# Mutating a minibinder against a Gemmatimonadota four-helix bundle

A binder for this site has to cover exposed aromatic and aliphatic side chains while also accommodating the charged and polar groups around them. Burying the former is generally favorable, whereas burying the latter without a partner is costly. The target was a four-helix bundle protein from a Gemmatimonadota bacterium, possibly a single domain of it, and the binder was a 70-residue, two-helix design.

Target sequence: MPSYERFAAWKRSYELVLALYDATDEFPKNELYGLTSQTRRAGFSVVANIAEGSAKRGGREFARYLDIALGSLTEIEVALRLARDRGYVTNERWAELERLRNHAGVLTWRLYRAIRDGRRDQ

Starting binder: MIDDELRKLIKKLIKHLRRNLDDYQAQIDFYEAELKSGGISDEEREAAEAEIANLKKTIPMIKRFIKIMQ

Backbone model:
């Protein structure tokens, strides 16, 4: 079981969600219930599902939670693209955030594949 | 297990999540008031209902996360 990869995915997901709070603090106030809220909830969902899944018995259940986390990472990608297109973040800031999102996503995907492919009983 | 850097990240996230509990309840109250007022389109109504459902699902997840991780 890839314990280093589990730890890395967790850490990157926390770094990502905190960066999203920082970035969304700069969004216009009229987004507080819109894109700001949606982005923050998606960020939390990544962290929560990795944590919840890691506590489940069996790799099948863990993989199911990781799949949900991967979906939330896609939601973040869409939210960040919209924030850039609306000018809420600079292109440079967007690229930083997207790099963090992609890093968390690659690690979460690797963990998902390792759990699903490496072995059913892990 | 959890190093000092990760502990700091978790602590920061929990602080944000505690604020969000109040914020998310206020958002639910706002959307419920919009639905009651009746001055919105069918699409706006569907979106507000979806947001309320999402927030109501998220709040207990946050509470559980804080309890486990603090």
């Amino acid at each position: 079981m890839p314990s280093y990869e589990r730890f890395a995915a967790w850490k990157r997901s926390y770094e990502l969600v905190l960066a999203l709070y920082d970035a969304t603090d700069e969004f216009p106030k009229n987004e507080l219930y819109g894109l700001t809220s949606q982005t923050r909830r998606a960020g939390f969902s990544v962290v929560a599902n990795i944590a919840e899944g890691s506590a489940k018995r069996g790799g099948r259940e863990f993989a199911r939670y990781l799949d949900i986390a991967l979906g939330s990472l896609t939601e973040i990608e869409v939210a960040l693209r919209l924030a850039r297109d609306r000018g809420y973040v600079t292109n440079e800031r967007w690229a930083e955030l997207e790099r963090l999102r992609n890093h968390a996503g690659v690690l979460t995907w690797r963990l998902y594949r390792a759990i699903r492919d490496g072995r059913r009983d892990q | 297990m959890i190093d000092d850097e990760l502990r700091k990240l978790i602590k920061k996230l929990i602080k944000h999540l505690r604020r969000n509990l109040d914020d998310y309840q206020a958002q639910i109250d706002f959307y419920e008031a919009e639905l009651k007022s009746g001055g919105i389109s069918d699409e706006e109504r569907e979106a507000a209902e979806a947001e309320i459902a999402n927030l109501k699902k998220t709040i207990p997840m946050i509470k559980r996360f804080i309890k486990i991780m603090q």

All structures and all shifts in binding were computed, and none was checked by experiment.

In the starting model, the binder's first helix ran from target F7 and K11, past Y14 and Y21, to the loop residue Y33. Its second helix lay against target R41, F44 and V47. Each variant was built from, and compared with, the incumbent, meaning the top-ranked design at that point. Mutations always refer to the binder.

## L6F/N20E

L6F/N20E ranked far worse than the starting design. In the first helix, binder L6 had rested against target F7, K11 and Y14, and binder N20 had hydrogen-bonded to target Y21. The variant could not be placed reliably on the target, so its contacts were unknown. Either the bulkier ring or the new charge may have been responsible.

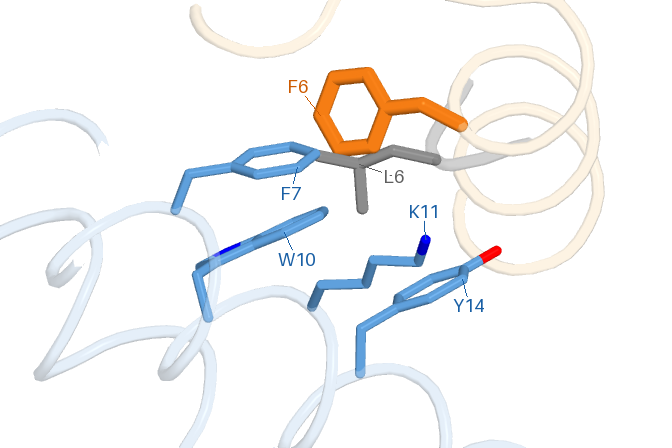
L6F beside target F7, W10, K11 and Y14, with the old side chain in gray, the new one in orange and target residues in blue. Each close-up shows one of several predicted models, with close polar atoms joined by dashes; the text counts only contacts that most of the models share.

## L6F/Q27I/F65L

Predicted binding was much weaker for L6F/Q27I/F65L, which also lacked a dependable bound model. Isoleucine could not reproduce the hydrogen bond from binder Q27 to target S37. Leucine offered less surface than binder F65, which had reached from the second helix to target Y14, F44 and V47. L6F was again present, but its effect was not isolated.

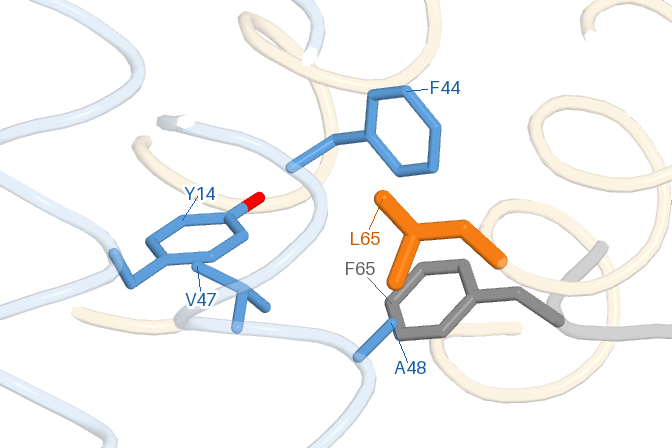
F65L with target Y14, F44, V47 and A48.

## K12R/E51D/M69Y

K12R/E51D/M69Y scored above the starting design and became the incumbent. Near the binder's C-terminus, M69 had only grazed target Y14, whereas Y69 lay against target W10. Binder R12 kept the lysine's contact with target L18, and binder Q27 gained a hydrogen bond to the backbone of target Y33.

The shorter D51 gave up the glutamate's hydrogen bond to target Q38 and, in this model, its salt bridge to target R41. The new aromatic pairing plausibly outweighed those losses, although no single mutation could be credited.

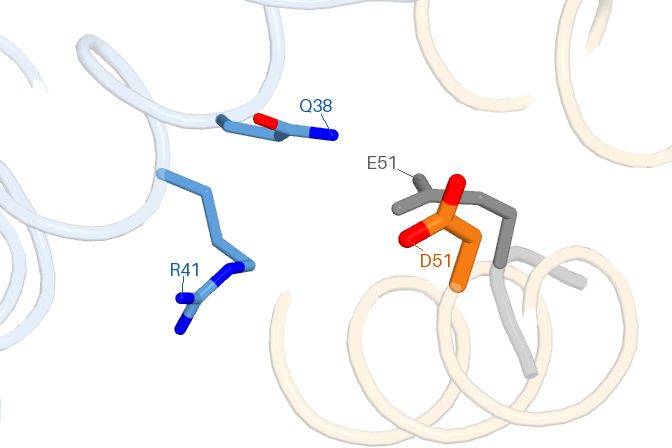
E51D with target Q38 and R41.

## G39K/D42G

With G39K/D42G, predicted affinity was essentially unchanged. These positions, in the binder's loop and at the start of its second helix, made no persistent target contact before or after, which probably explained the tolerance. Elsewhere, binder Y31 traded its hydrogen bond to the backbone of target Y33 for packing against that residue. Neither mutation was retained.

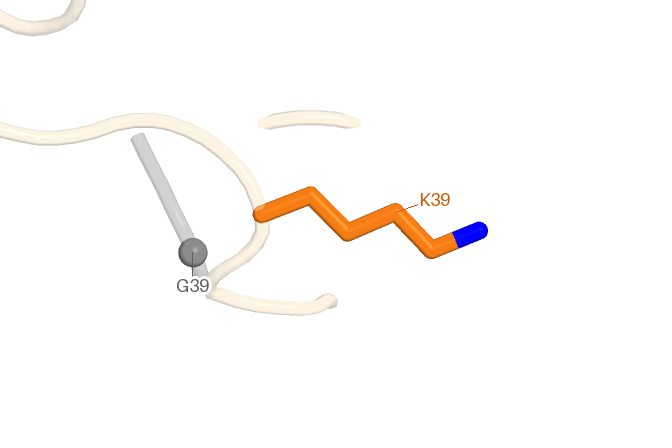
G39K, with no target residue near enough to be drawn.

## I2K/F65W

I2K/F65W ranked worse than the incumbent. Binder W65 preserved the phenylalanine's contacts and extended to target Y4, W10 and A51. At the binder's N-terminus, K2 lost the isoleucine's marginal contact with target F7, and binder E5 lost its salt bridge to target K11. The larger indole may have displaced this end of the first helix, but the lysine could also have contributed. Wider contact did not translate into stronger predicted binding.

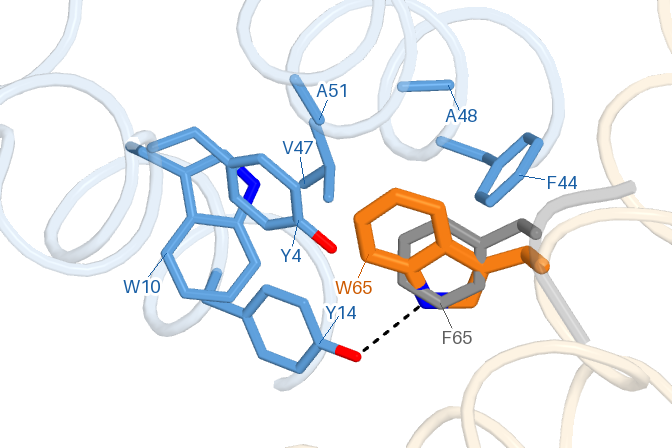
F65W among target Y4, W10, Y14, F44, V47, A48 and A51.

## N20L/L55M

Predicted affinity fell sharply with N20L/L55M, and no trustworthy complex was obtained. Leucine removed the amide through which binder N20 had hydrogen-bonded to target Y21. Binder L55, in the second helix, had been only lightly in contact with target S37 and R41. Together with N20E, this suggested a preference for a neutral polar group at position 20, though both substitutions came with other mutations.

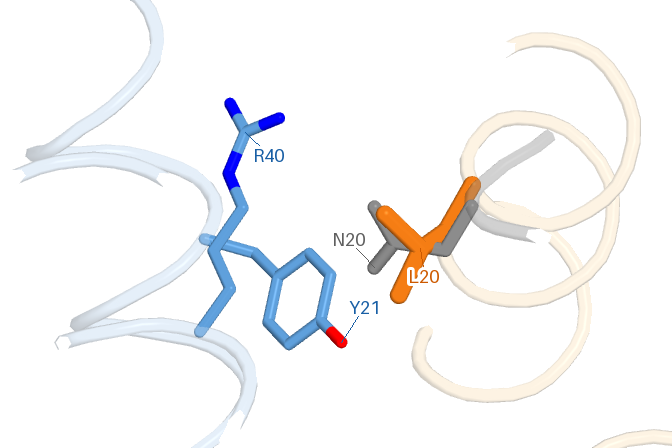
N20L with target Y21 and R40.

## F30Y/Y31K

F30Y/Y31K was expected to help and was carried forward as the new incumbent. Both positions lay late in the binder's first helix, facing target Y33. Binder Y30 stayed against that residue, and K31 hydrogen-bonded to its backbone as Y31 had done. Binder Q27 lost its own bond to that backbone, so the contact changes did not account for the gain.

In models of this incumbent, binder D51 formed a salt bridge with target R41, and binder L55 lay against the same arginine.

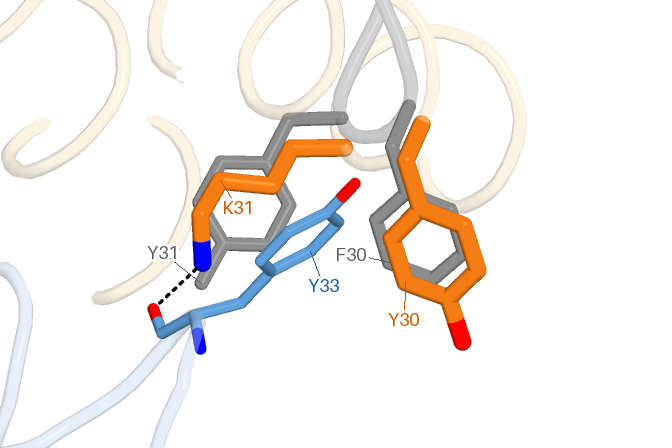
F30Y and Y31K with target Y33.

## L6I/Q27E

L6I/Q27E ranked level with the incumbent and was not adopted. Binder E27 kept the glutamine's contact with target Y33 and hydrogen bond to S37, and added a salt bridge to R41. However, binder K31 now sat near that like-charged arginine. The β-branched I6 retained only target F7, losing W10, K11 and Y14. Gains and losses might have canceled, or both might have been small.

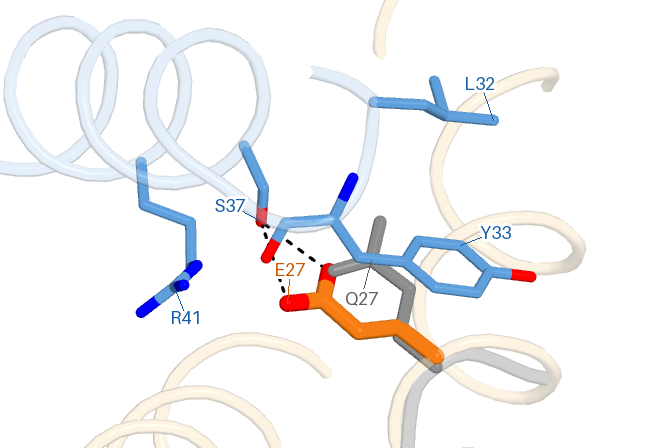
Q27E with target L32, Y33, S37 and R41.

## Q27E/D29N/M61A

Predicted binding held steady for Q27E/D29N/M61A, leaving the incumbent in place. Binder E27 again paired with target R41, with binder K31 nearby. Position 29 had no lasting target contact as either aspartate or asparagine. In the second helix, binder A61 still met target F44, suggesting that the methionine's length was dispensable.

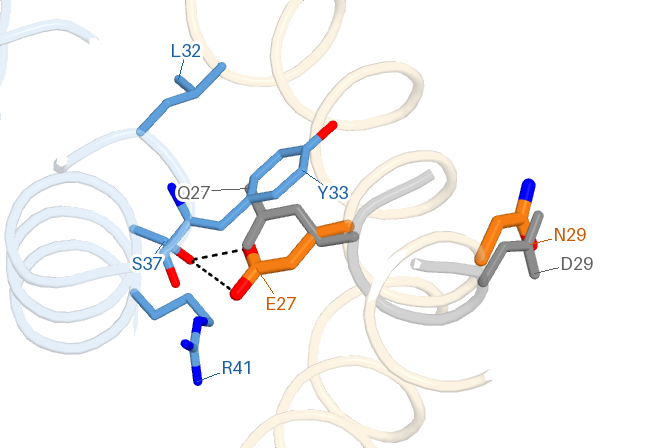
Q27E and D29N, shown with target L32, Y33, S37 and R41.

## Q27E/M61A

Q27E/M61A likewise scored on a par with the incumbent and was set aside. Omitting D29N thus made no evident difference. The salt bridge from binder E27 to target R41 and the contact between binder A61 and target F44 both recurred. Binder K31 made no close approach to the arginine this time, so that repulsion alone was unlikely to explain the flat result.

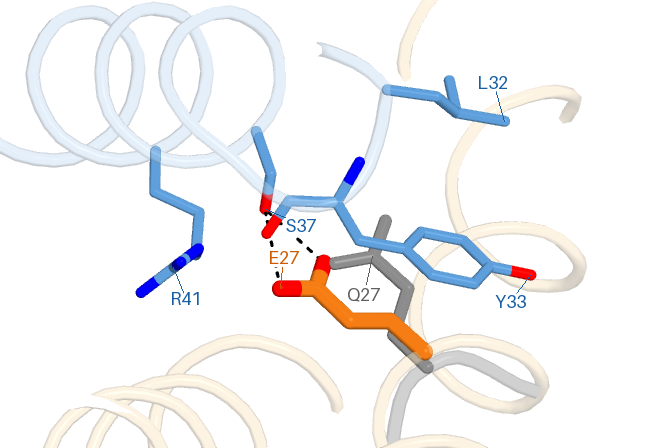
Q27E near target L32, Y33, S37 and R41.

## D51Y/Y69I

D51Y/Y69I scored far below the incumbent, and its position on the target was uncertain. Tyrosine removed the charge that had paired binder D51 with target R41, and isoleucine removed the ring that binder Y69 had presented to target W10. Lost interactions at either end of the second helix, or crowding by Y51, could have caused the drop.

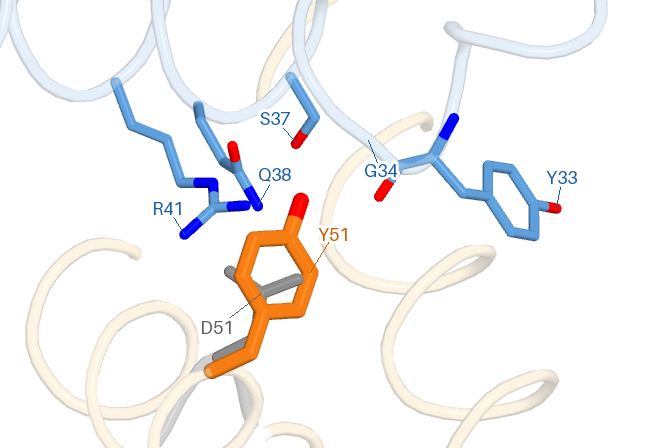
D51Y laid onto the earlier design's pose, with target Y33, G34, S37, Q38 and R41.

## A26N/Q27E/K36A

A26N/Q27E/K36A neither raised nor lowered predicted affinity appreciably, and the incumbent stood. Binder position 26 only brushed target Y33 as alanine or asparagine, and position 36, at the end of the first helix, stayed off the interface. Binder E27 again bridged to target R41, with binder K31 close to the same positive charge.

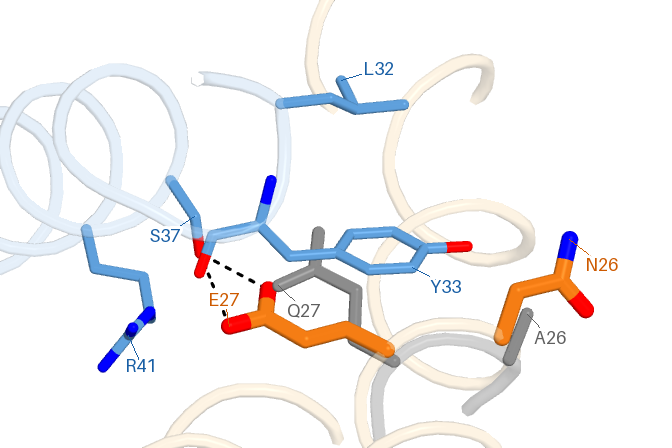
Q27E and A26N with target L32, Y33, S37 and R41.

## Q27E/K36A

Q27E/K36A ranked about the same as the incumbent and was not kept. Binder E27 showed the same interactions with target Y33, S37 and R41, and binder A36 had no stable partner on the target. Comparison with the preceding variant indicated that A26N had mattered little, in keeping with its peripheral location.

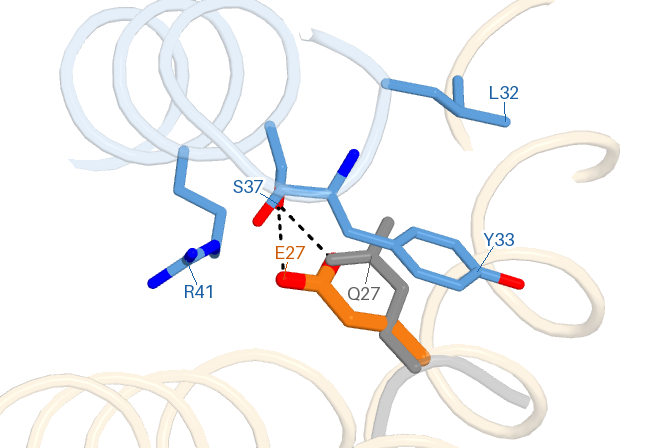
Q27E alongside target L32, Y33, S37 and R41.

## A26N/Q27E

Predicted binding was no stronger or weaker with A26N/Q27E, which was also passed over. Binder N26 skimmed target Y33, and binder E27 formed its salt bridge without any other contact being gained or lost. The recurring tie suggested that the bridge offered little net benefit, perhaps because desolvating a carboxylate offset its attraction to target R41.

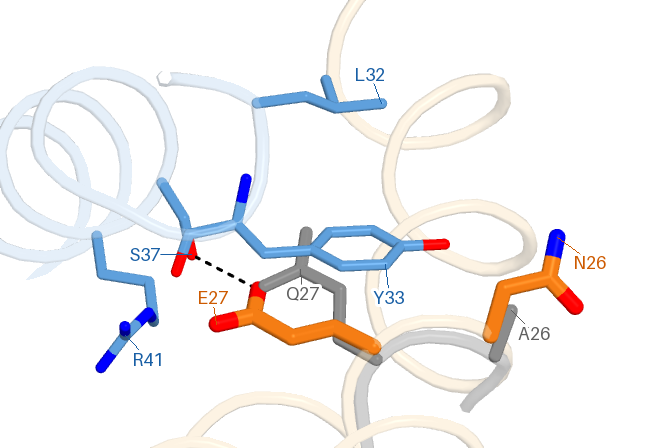
Q27E and A26N beside target L32, Y33, S37 and R41.

## I2L/Q27E

I2L/Q27E scored roughly level with the incumbent and did not replace it. Binder I2 had no consistent target contact in the incumbent, and L2 made only a glancing one with target W10, apparently too slight to matter. Binder E27 and K31 again both lay close to target R41.

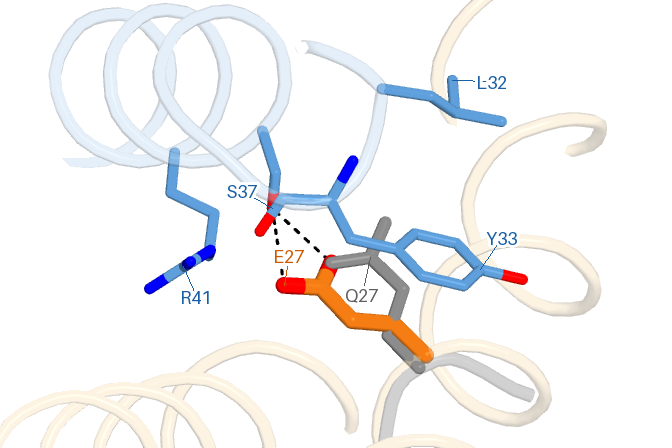
Q27E among target L32, Y33, S37 and R41.

## H16F/K31I/L55Y

H16F/K31I/L55Y was expected to hurt severely and yielded no credible bound arrangement. Binder H16 had lain against target Y21, K31 had hydrogen-bonded to the backbone of target Y33, and L55 had flanked target R41. Isoleucine lacked a side-chain donor, and the new rings may have fitted poorly, but these effects could not be separated.

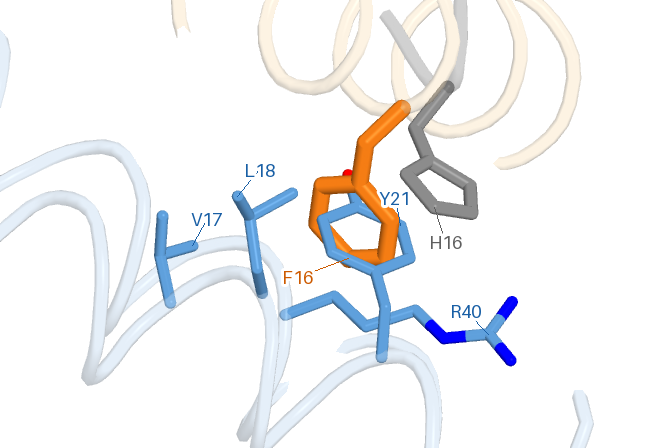
H16F laid onto the earlier design's pose, with target V17, L18, Y21 and R40.

## L9G/I10L/L55S

Predicted affinity dropped steeply for L9G/I10L/L55S. Binder L9 had covered target Y14 and L18, which glycine scarcely reached, while binder L10 kept target Y14 and added W10. Binder S55 no longer met target R41, and binder Y24 and D51 also lost their interactions with it. Stripping nonpolar surface from both helices was a likely cause, possibly compounded by glycine's low helix propensity.

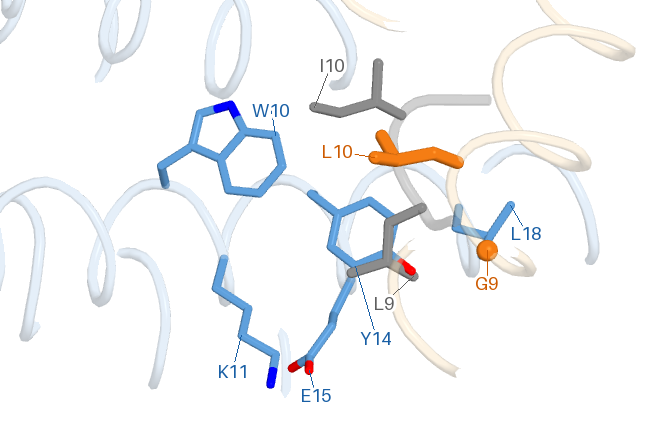
L9G and I10L with target W10, K11, Y14, E15 and L18.

## I2L/A26G/Q27E

I2L/A26G/Q27E left the ranking effectively unchanged and was not taken forward. Binder L2 had no regular target contact, G26 remained at the fringe of target Y33, and E27 bridged to target R41. Binder L9 gained contact with target E15, while binder T58 lost contact with target R41. Glycine was tolerated here, presumably because the alanine had contributed little packing.

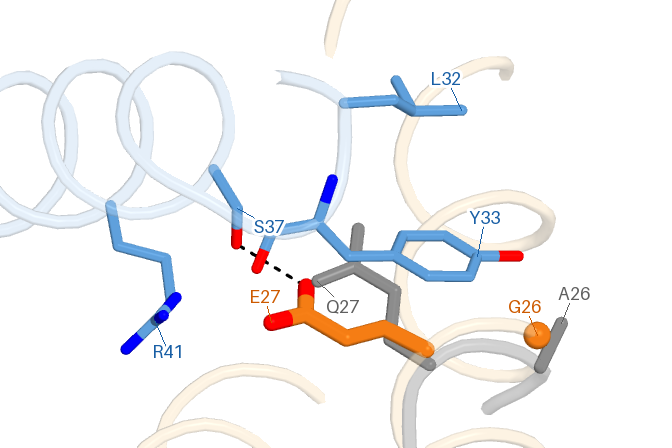
Q27E and A26G with target L32, Y33, S37 and R41.

## I2M/E5Y/Q27L

I2M/E5Y/Q27L ranked far worse than the incumbent. Binder M2 stayed clear of the target, and Y5 exchanged the glutamate's salt bridge to target K11 for a hydrogen bond to target E15. Binder L27 kept target Y33 but could not hydrogen-bond to S37.

Elsewhere, binder L13 lost target V47, and binder Y24 and D51 lost target R41, although binder N54 and M61 gained some packing. The pattern suggested a shifted interface, with no single mutation established as the cause.

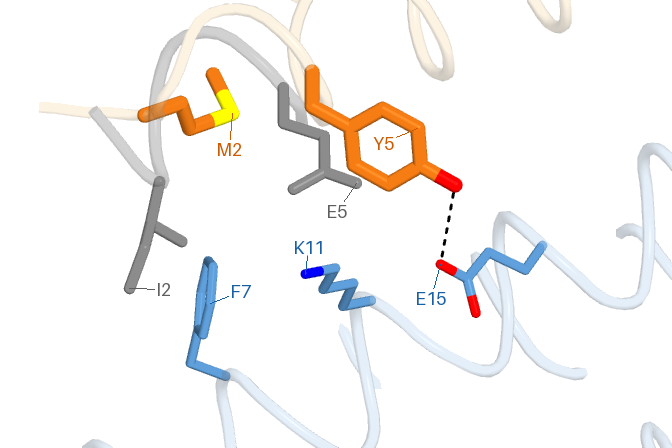
E5Y and I2M with target F7, K11 and E15.

## The final design and the target's preferences

The best design overall carried K12R/F30Y/Y31K/E51D/M69Y. It ranked far better than the starting design, and its interface was modelled with confidence.

Final binder: MIDDELRKLIKRLIKHLRRNLDDYQAQIDYKEAELKSGGISDEEREAAEADIANLKKTIPMIKRFIKIYQ

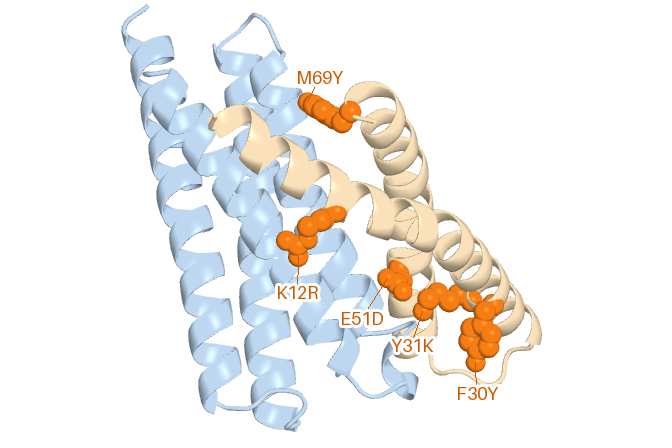
The final complex, with the target in pale blue, the binder in pale orange and side chains that differ from the start as orange spheres.

The predictions favored a nonpolar core, with binder L6, L9, I10, L13 and F65 around target Y14, binder L17 and I62 against target F44, and aromatic Y69 against target W10. Binder H16 and the neutral amide of N20 engaged target Y21, while Y30 and the donor K31 met target Y33. Target R41 was served by an acid at position 51, polar N54, and packing from binder Y24, L55 and T58. At position 27, the predictions favored glutamine or glutamate, both able to hydrogen-bond to target S37. Binder E5 and R64 supplied salt bridges to target K11 and E52.

Because mutations came in groups, the cautions remained inferences. The predictions disfavored variants with an aliphatic residue at 27, phenylalanine at 6, glycine at 9, or a replacement for N20, L55 or F65. They also disfavored those that lost the acid at 5 or 51. Positions 26, 29, 36, 39, 42 and 61 tolerated the changes tried, and adding a second acid beside target R41 brought no predicted advantage.